A lysine in a loop of the target, an actinomycete SbtR-like transcriptional regulator C-terminal domain, offers a positive charge beside a patch of leucines and aromatic rings. The binder facing this site is a nanobody. Nothing here is measured in a lab: structures are modelled, and each effect is called from a computed assessment of the interface.

Target sequence: MVESGIDAVAEAGPALGGSLPPGEALDRWIQRFAELLGTKRGLASALHSGDPAFAGLPDYFTSRLGPALEALLDAARADGAVRGDVDAEEVLHAITVLCRPVPGRGPEYNRRVVGVFVDGLRTRR

Starting nanobody: QVQLQESGGGLVQPGGSLRLSCIASGRISDILIMGWFRQVPGKERTFVSGIIVDFDAPYYVNSVKGRFTISRDRAKNTVYLQMNSLKPEDTAVYYCAAVDQYDLSIYWGQGTQVTVSS

A model of the two together, with the target as the first chain:
Amino acid sequence: MVESGIDAVAEAGPALGGSLPPGEALDRWIQRFAELLGTKRGLASALHSGDPAFAGLPDYFTSRLGPALEALLDAARADGAVRGDVDAEEVLHAITVLCRPVPGRGPEYNRRVVGVFVDGLRTRR
Amino acid sequence: QVQLQESGGGLVQPGGSLRLSCIASGRISDILIMGWFRQVPGKERTFVSGIIVDFDAPYYVNSVKGRFTISRDRAKNTVYLQMNSLKPEDTAVYYCAAVDQYDLSIYWGQGTQVTVSS
């Protein structure tokens, strides 16, 4: 399968969930999503702009990616790998905000910040 | 800068079909999204359909899902809107739009009239 877009990220959810422990599957999926957002400058900003020119785009992303994230998050919570008090909508919103371009920084900066967020989802020992 | 040229509008009976085309030129590598809006006289321009150009990922307003299809010819820098099962409510001026990936500014075409009338 050619790795080229939103459909690839959506399809990666079941594939990762079927082949990895739930917490790791969630982490890998979130990194794939962050990578997608980082390769298209302005995409994360467009998702949050509120401008009528982007009408329908947030709903499209939620409908395409939300189910995959929800399934992975639910499995990770059930396995005790992540905290129980954060839902898929909150995670999706957080990732898209953290992936907005920062002046003077490249997409590796955003992926690093997303990594910190994902660490925060994990249950502490 | 990006320039947009639309074509394909016209008069059609309810249930008919039209195909709109939009050719982009200029700084086309900067485009994040190409899409279509429509405007009925006296009302605001409203979104119809868009495509995230590097993903070829189409998205639509609910009222046109299943009837309209947006597609892209990468080699020609052209976006198409195939409009099937047209209804009188689809009557509007249709505008091509392109969104710059860096500052999210929007370039507009001049518009093409679509009239659905028995």
């Amino acid at each position: 399968m050619v790795e080229s877009g939103i459909d690839a990220v959506a399809e990666a959810g079941p594939a990762l969930g079927g082949s990895l422990p739930p917490g790791e599957a969630l982490d890998r999926w979130i990194q794939r999503f962050a990578e997608l957002l980082g390769t298209k400058r302005g995409l994360a900003s467009a998702l949050h702009s509120g401008d009528p020119a982007f009408a329908g785009l947030p709903d499209y992303f939620t409908s395409r990616l939300g189910p995959a994230l929800e399934a992975l998050l639910d499995a990770a919570r059930a396995d005790g790998a992540v905290r129980g008090d954060v839902d898929a909508e909150e995670v999706l919103h957080a990732i898209t905000v953290l992936c907005r371009p920062v002046p003077g920084r490249g997409p590796e900066y955003n992926r690093r910040v997303v990594g910190v967020f994902v660490d925060g989802l994990r249950t502490r020992r | 800068q990006v320039q947009l040229q639309e074509s394909g509008g016209g008069l059609v009976q309810p249930g008919g079909s039209l195909r709109l085309s939009c050719i982009a030129s200029g700084r086309i590598s900067d485009i994040l999204i190409m899409g279509w809006f429509r405007q009925v006289p006296g009302k605001e321009r409203t979104f119809v359909s868009g495509i995230i150009v590097d993903f070829d990922a189409p998205y639509y307003v609910n009222s046109v899902k299943g009837r309209f299809t947006i597609s892209r010819d990468r080699a020609k820098n052209t976006v198409y809107l195939q409009m099937n099962s047209l209804k009188p409510e689809d009557t509007a001026v249709y505008y091509c739009a392109a969104v710059d990936q860096y500052d999210l500014s929007i370039y507009w075409g001049q518009g093409t009239q679509v009239t659905v009338s028995s």

Residues are numbered sequentially along each chain, not by an antibody scheme. Each variant is compared with the parent, the best design up to that point.

## P58A/V99T

Binder P58, in CDR2, only grazes target Y60, while V99, in CDR3, rests against target F54. Is P58A/V99T a favourable change for binding?

Yes, it is predicted to be, and this variant becomes the parent. Both contacts persist, and threonine's similar shape probably lets it stand in for valine. The contacts do not explain the gain, and neither substitution can be credited alone.

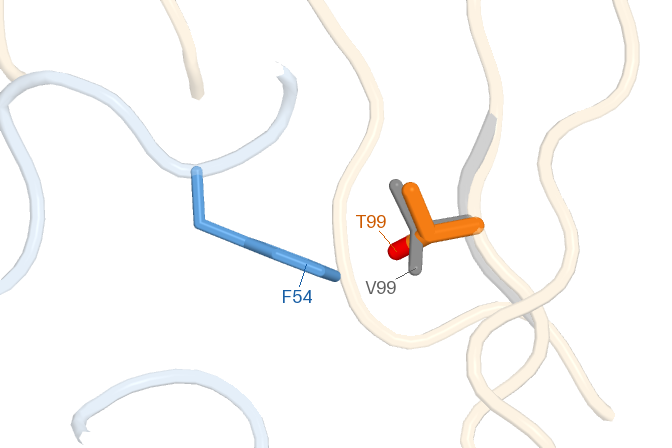
V99T beside target F54, with the old side chain gray, the new one orange and target residues blue. Throughout, dashed lines are the polar contacts of just the one model drawn; the description keeps to bonds found in a majority of the models.

## Y59D

Binder Y59, in CDR2, lies across target G56, L57 and Y60. Is complex formation favoured or disfavoured by Y59D?

It is strongly disfavoured in the prediction, which yields no reliable pose. A short, charged aspartate probably cannot cover the largely nonpolar surface that the ring occupies.

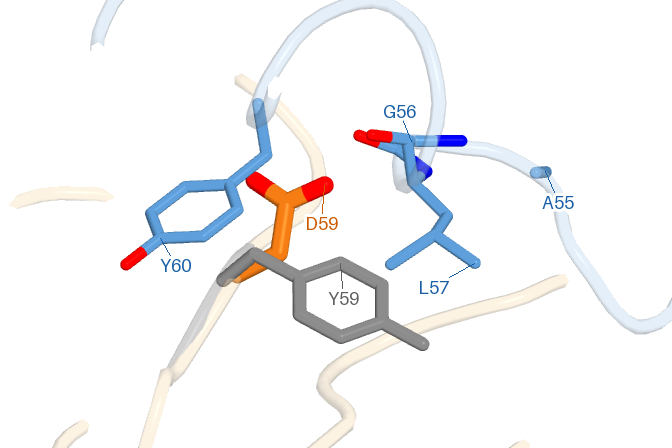
Y59D laid onto the parent's pose, with target A55, G56, L57 and Y60.

## D54Y/Q101F

Binder D54, in CDR2, forms a salt bridge with target K40. Q101, in CDR3, hydrogen-bonds to the backbone of target R41 and G42. Is binding preserved in the D54Y/Q101F variant?

No, predicted binding falls sharply, and the binder cannot be placed with confidence. Two rings replace polar groups around the lysine, and either could be responsible.

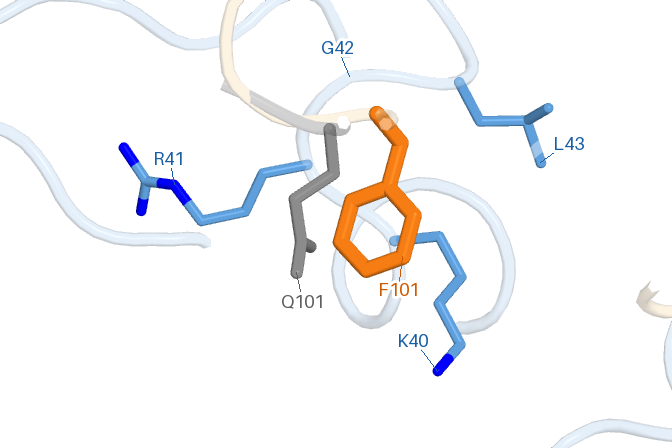
Q101F near target K40, R41, G42 and L43.

## Q101I

Here only binder Q101 changes, the residue bonded to the target's R41 and G42 backbone. Following Q101I, how does the binder compare with the parent?

It is predicted to bind far worse, with no dependable pose. Isoleucine cannot hydrogen-bond through its side chain, and its branching may crowd the loop. This position seems to need a flexible, polar residue.

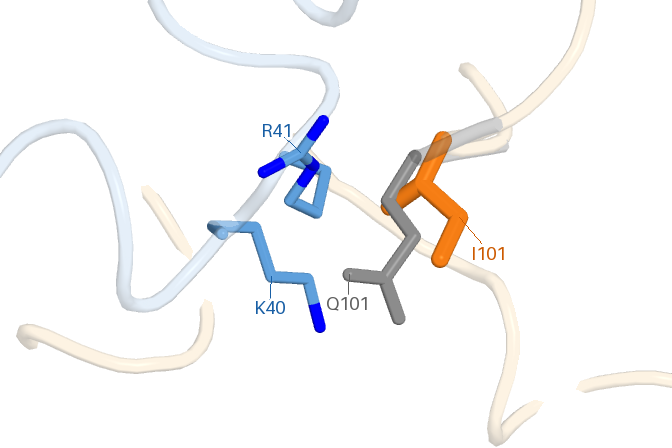
Q101I next to target K40 and R41.

## Y59L/Y102F

Binder Y59 covers target G56, L57 and Y60, and Y102, in CDR3, leans on target R41. Does Y59L/Y102F improve complementarity at the interface?

No, modelled binding worsens greatly, and the pose is uncertain. Leucine may be a poor replacement for a flat ring despite being nonpolar, though the hydroxyl lost at 102 could also matter.

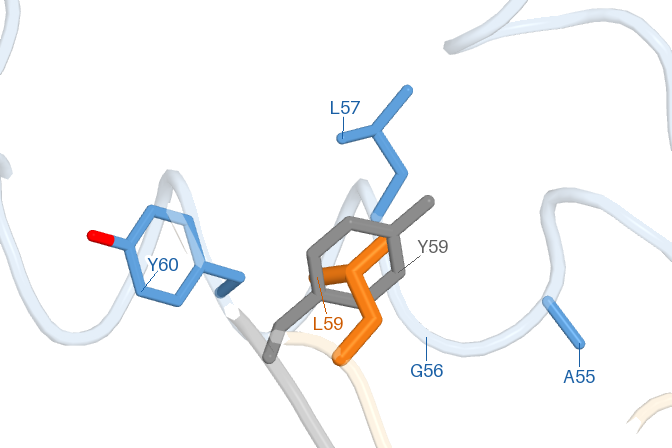
Y59L with target A55, G56, L57 and Y60.

## D56G/Q101E

Binder D56, in CDR2, makes no lasting contact with the target, while Q101 bonds to the backbone of target R41 and G42. Does D56G/Q101E leave binding unchanged?

No, predicted binding goes up, and both substitutions are carried forward. E101 keeps the bond to R41, loses the one to G42 and packs against target K40. The new glycine stays out of contact, but binder framework residues F37 and F47 now reach target P52 and G56, respectively. Glutamate plausibly keeps glutamine's reach while adding a charge that suits the lysine, although the glycine may contribute too.

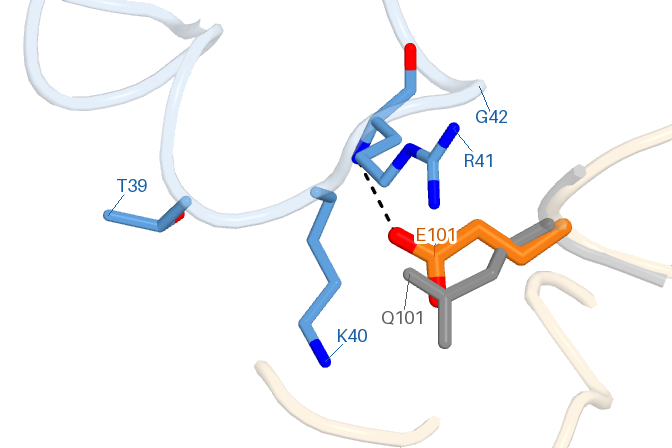
Q101E among target T39, K40, R41 and G42.

## L32Q/Y102E

Binder L32, in CDR1, nestles against target K40 and L43. In this parent, Y102 has no regular partner. Is L32Q/Y102E favourable for binding?

No, it is predicted to be very unfavourable. Q32 touches target G42 and L43 and hydrogen-bonds to the L43 backbone, while E102 makes no consistent contact. Binder I33 loses target L57, and E101 no longer packs on K40. The new bond may not repay the lost nonpolar packing, but the effect of Y102E cannot be separated.

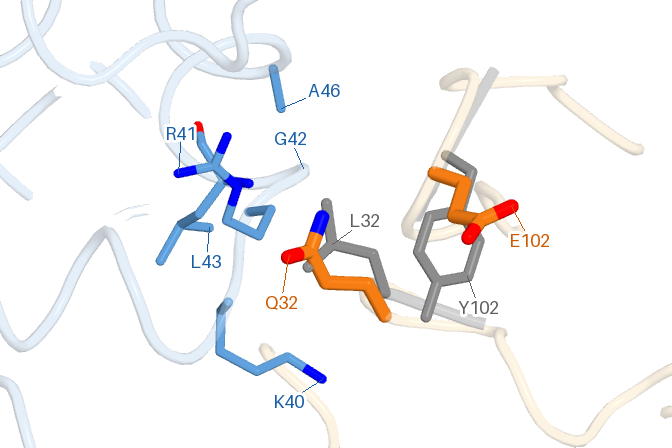
L32Q/Y102E with target K40, R41, G42, L43 and A46.

## D54Q

Binder D54 both packs against target K40 and pairs with its charge. Is complex formation favoured or disfavoured by D54Q?

It is disfavoured in the model. Q54 still touches the lysine, but the salt bridge is gone, and neighbouring binder F55 loses its own contact with K40. The negative charge appears to matter beyond mere polarity.

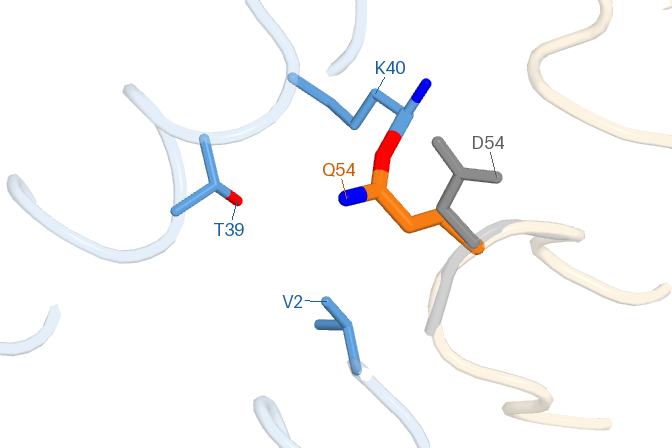
D54Q near target V2, T39 and K40.

## L32G/G56K

Binder L32 sits against target K40 and L43, whereas binder G56 has no stable contact. Is binding preserved in the L32G/G56K variant?

No, it is predicted to drop steeply, with no trustworthy pose. Removing the leucine side chain probably leaves a gap, and the added lysine could disturb CDR2 or repel target K40.

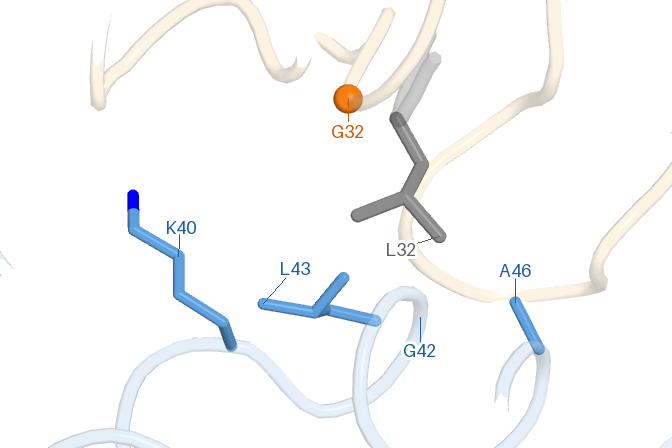
L32G with target K40, G42, L43 and A46.

## A57P/L104F

Binder A57, in CDR2, touches target Y60, and L104, in CDR3, fits against target S45, A46 and F54. Following A57P/L104F, how does the binder compare with the parent?

It is expected to bind worse. P57 meets target D7 and R64 and makes a backbone hydrogen bond to Y60, while F104 keeps S45 and F54 but loses A46. Binder V53 gains a backbone bond to target K40, yet binder D54 loses its packing and salt bridge there. A rearranged CDR2 may cost more than the new contacts return, though either substitution could be the cause.

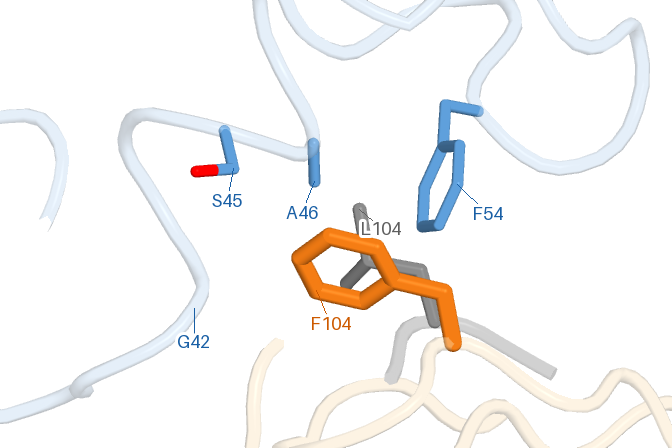
L104F beside target G42, S45, A46 and F54.

## L32W/L104F

Binder L32 contacts target K40 and L43, and L104 contacts target S45, A46 and F54. Does L32W/L104F improve complementarity?

No, computed binding is much worse, and no convincing pose emerges. The two leucines face the same short stretch of the target, which may lack room for larger rings.

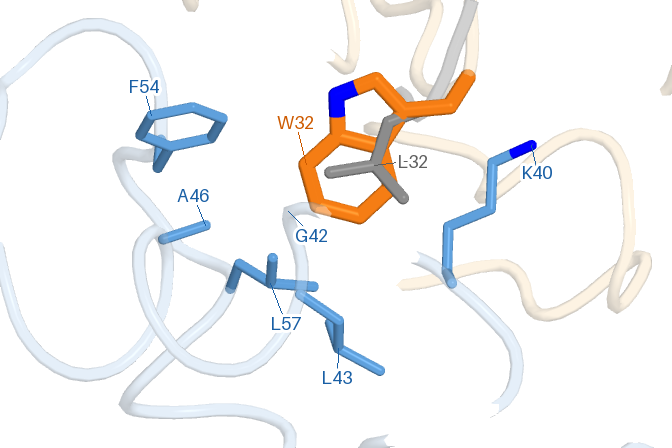
L32W with target K40, G42, L43, A46, F54 and L57.

## L104V

This time binder L104, which packs on target S45, A46 and F54, changes alone. Does L104V leave binding unchanged?

No, predicted binding goes down. V104 holds no steady contact, and binder I33 loses target L57. Valine is apparently too short to reach the surface that leucine fills.

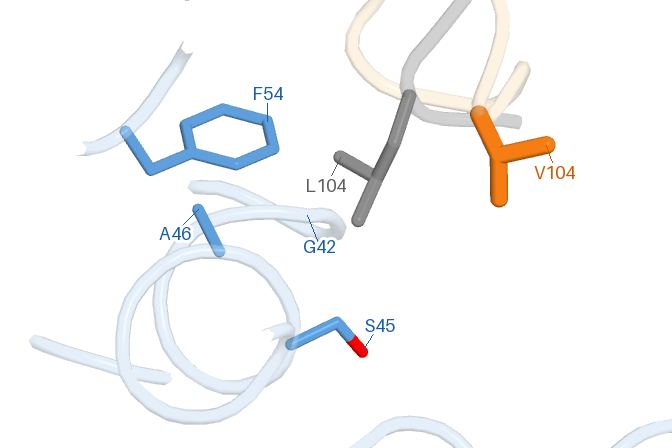
L104V facing target G42, S45, A46 and F54.

## I106V

Binder I106, in CDR3, rests on target A53. Is I106V a favourable change?

Yes, the prediction improves, and this variant becomes the parent. V106 keeps the A53 contact, and binder E101 gains a hydrogen bond to the backbone of target G42. The smaller side chain may let CDR3 settle more closely.

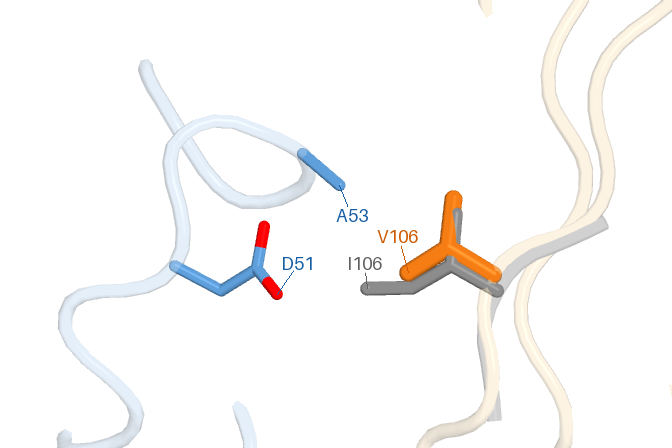
I106V near target D51 and A53.

## D100N/D103T

Neither D100 nor D103, both in the binder's CDR3, touches the target consistently. Is complex formation favoured or disfavoured by D100N/D103T?

Neither: predicted binding is about the same, and the parent is retained. The new residues also stay out of contact, which probably explains why removing two charges matters so little.

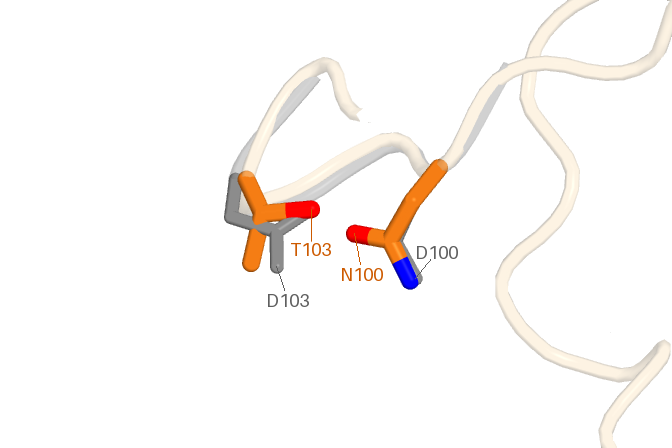
D100N/D103T, with no target residue close enough to be drawn.

## I52V/Y59W

Binder I52, in CDR2, packs against target L57 and F61, and Y59 spans target G56, L57 and Y60. Is binding preserved in the I52V/Y59W variant?

No, it is greatly reduced in the prediction. V52 falls out of steady contact. W59 touches target A55, G56 and L57 and hydrogen-bonds to the A55 backbone, but misses Y60. Binder I33, F47 and F55 lose target L57, G56 and I6, respectively. Shortening one side chain while enlarging another probably unsettles the nonpolar core, with the share of each unknown.

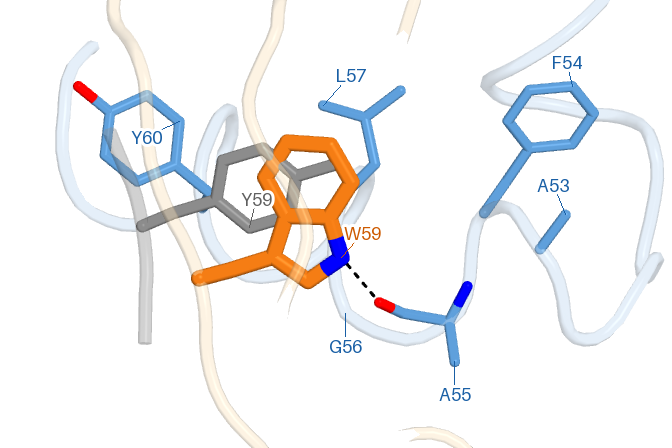
I52V/Y59W's tryptophan, the Y59W substitution, beside target A53, F54, A55, G56, L57 and Y60.

## What the target wants

The best design carries D56G/P58A/V99T/Q101E/I106V. It has a confidently modelled interface and is predicted to bind far better than the starting nanobody.

Final sequence: QVQLQESGGGLVQPGGSLRLSCIASGRISDILIMGWFRQVPGKERTFVSGIIVDFGAAYYVNSVKGRFTISRDRAKNTVYLQMNSLKPEDTAVYYCAATDEYDLSVYWGQGTQVTVSS

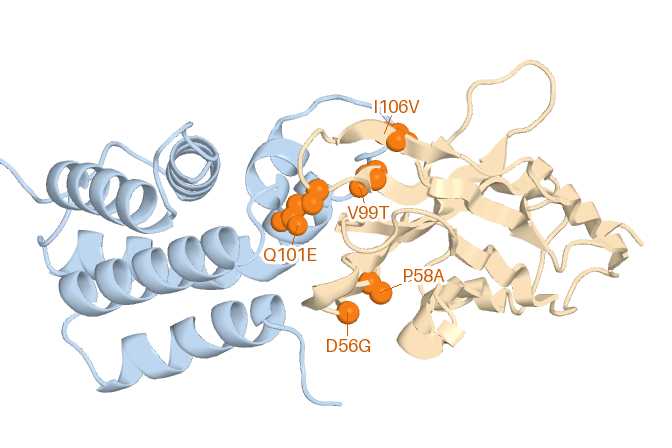
The final complex, with the target pale blue, the binder pale orange and side chains that differ from the start as orange spheres.

The predictions favour acidic partners for target K40. In the final model, binder D54 and E101 both form salt bridges with it, and E101 also bonds to the backbone of target R41 and G42.

Nonpolar packing carries the rest. Binder L32 and F55 meet target K40 and L43, I52 meets L57 and F61, and Y59 covers G56, L57 and Y60. Binder I33, T99 and L104 gather around target F54, and a compact valine at 106 suits target A53. Binder positions 100 and 103 appear tolerant.

The predictions argue against neutralising binder D54, putting a hydrophobic residue at 101, shortening L104 or swapping Y59 for aspartate. Every other variant that alters L32, I52, Y59 or L104 also fares worse, though always with a second substitution present. The favoured binder keeps closely fitted leucine, isoleucine and tyrosine side chains at these positions, with negative charge beside the target's lysine.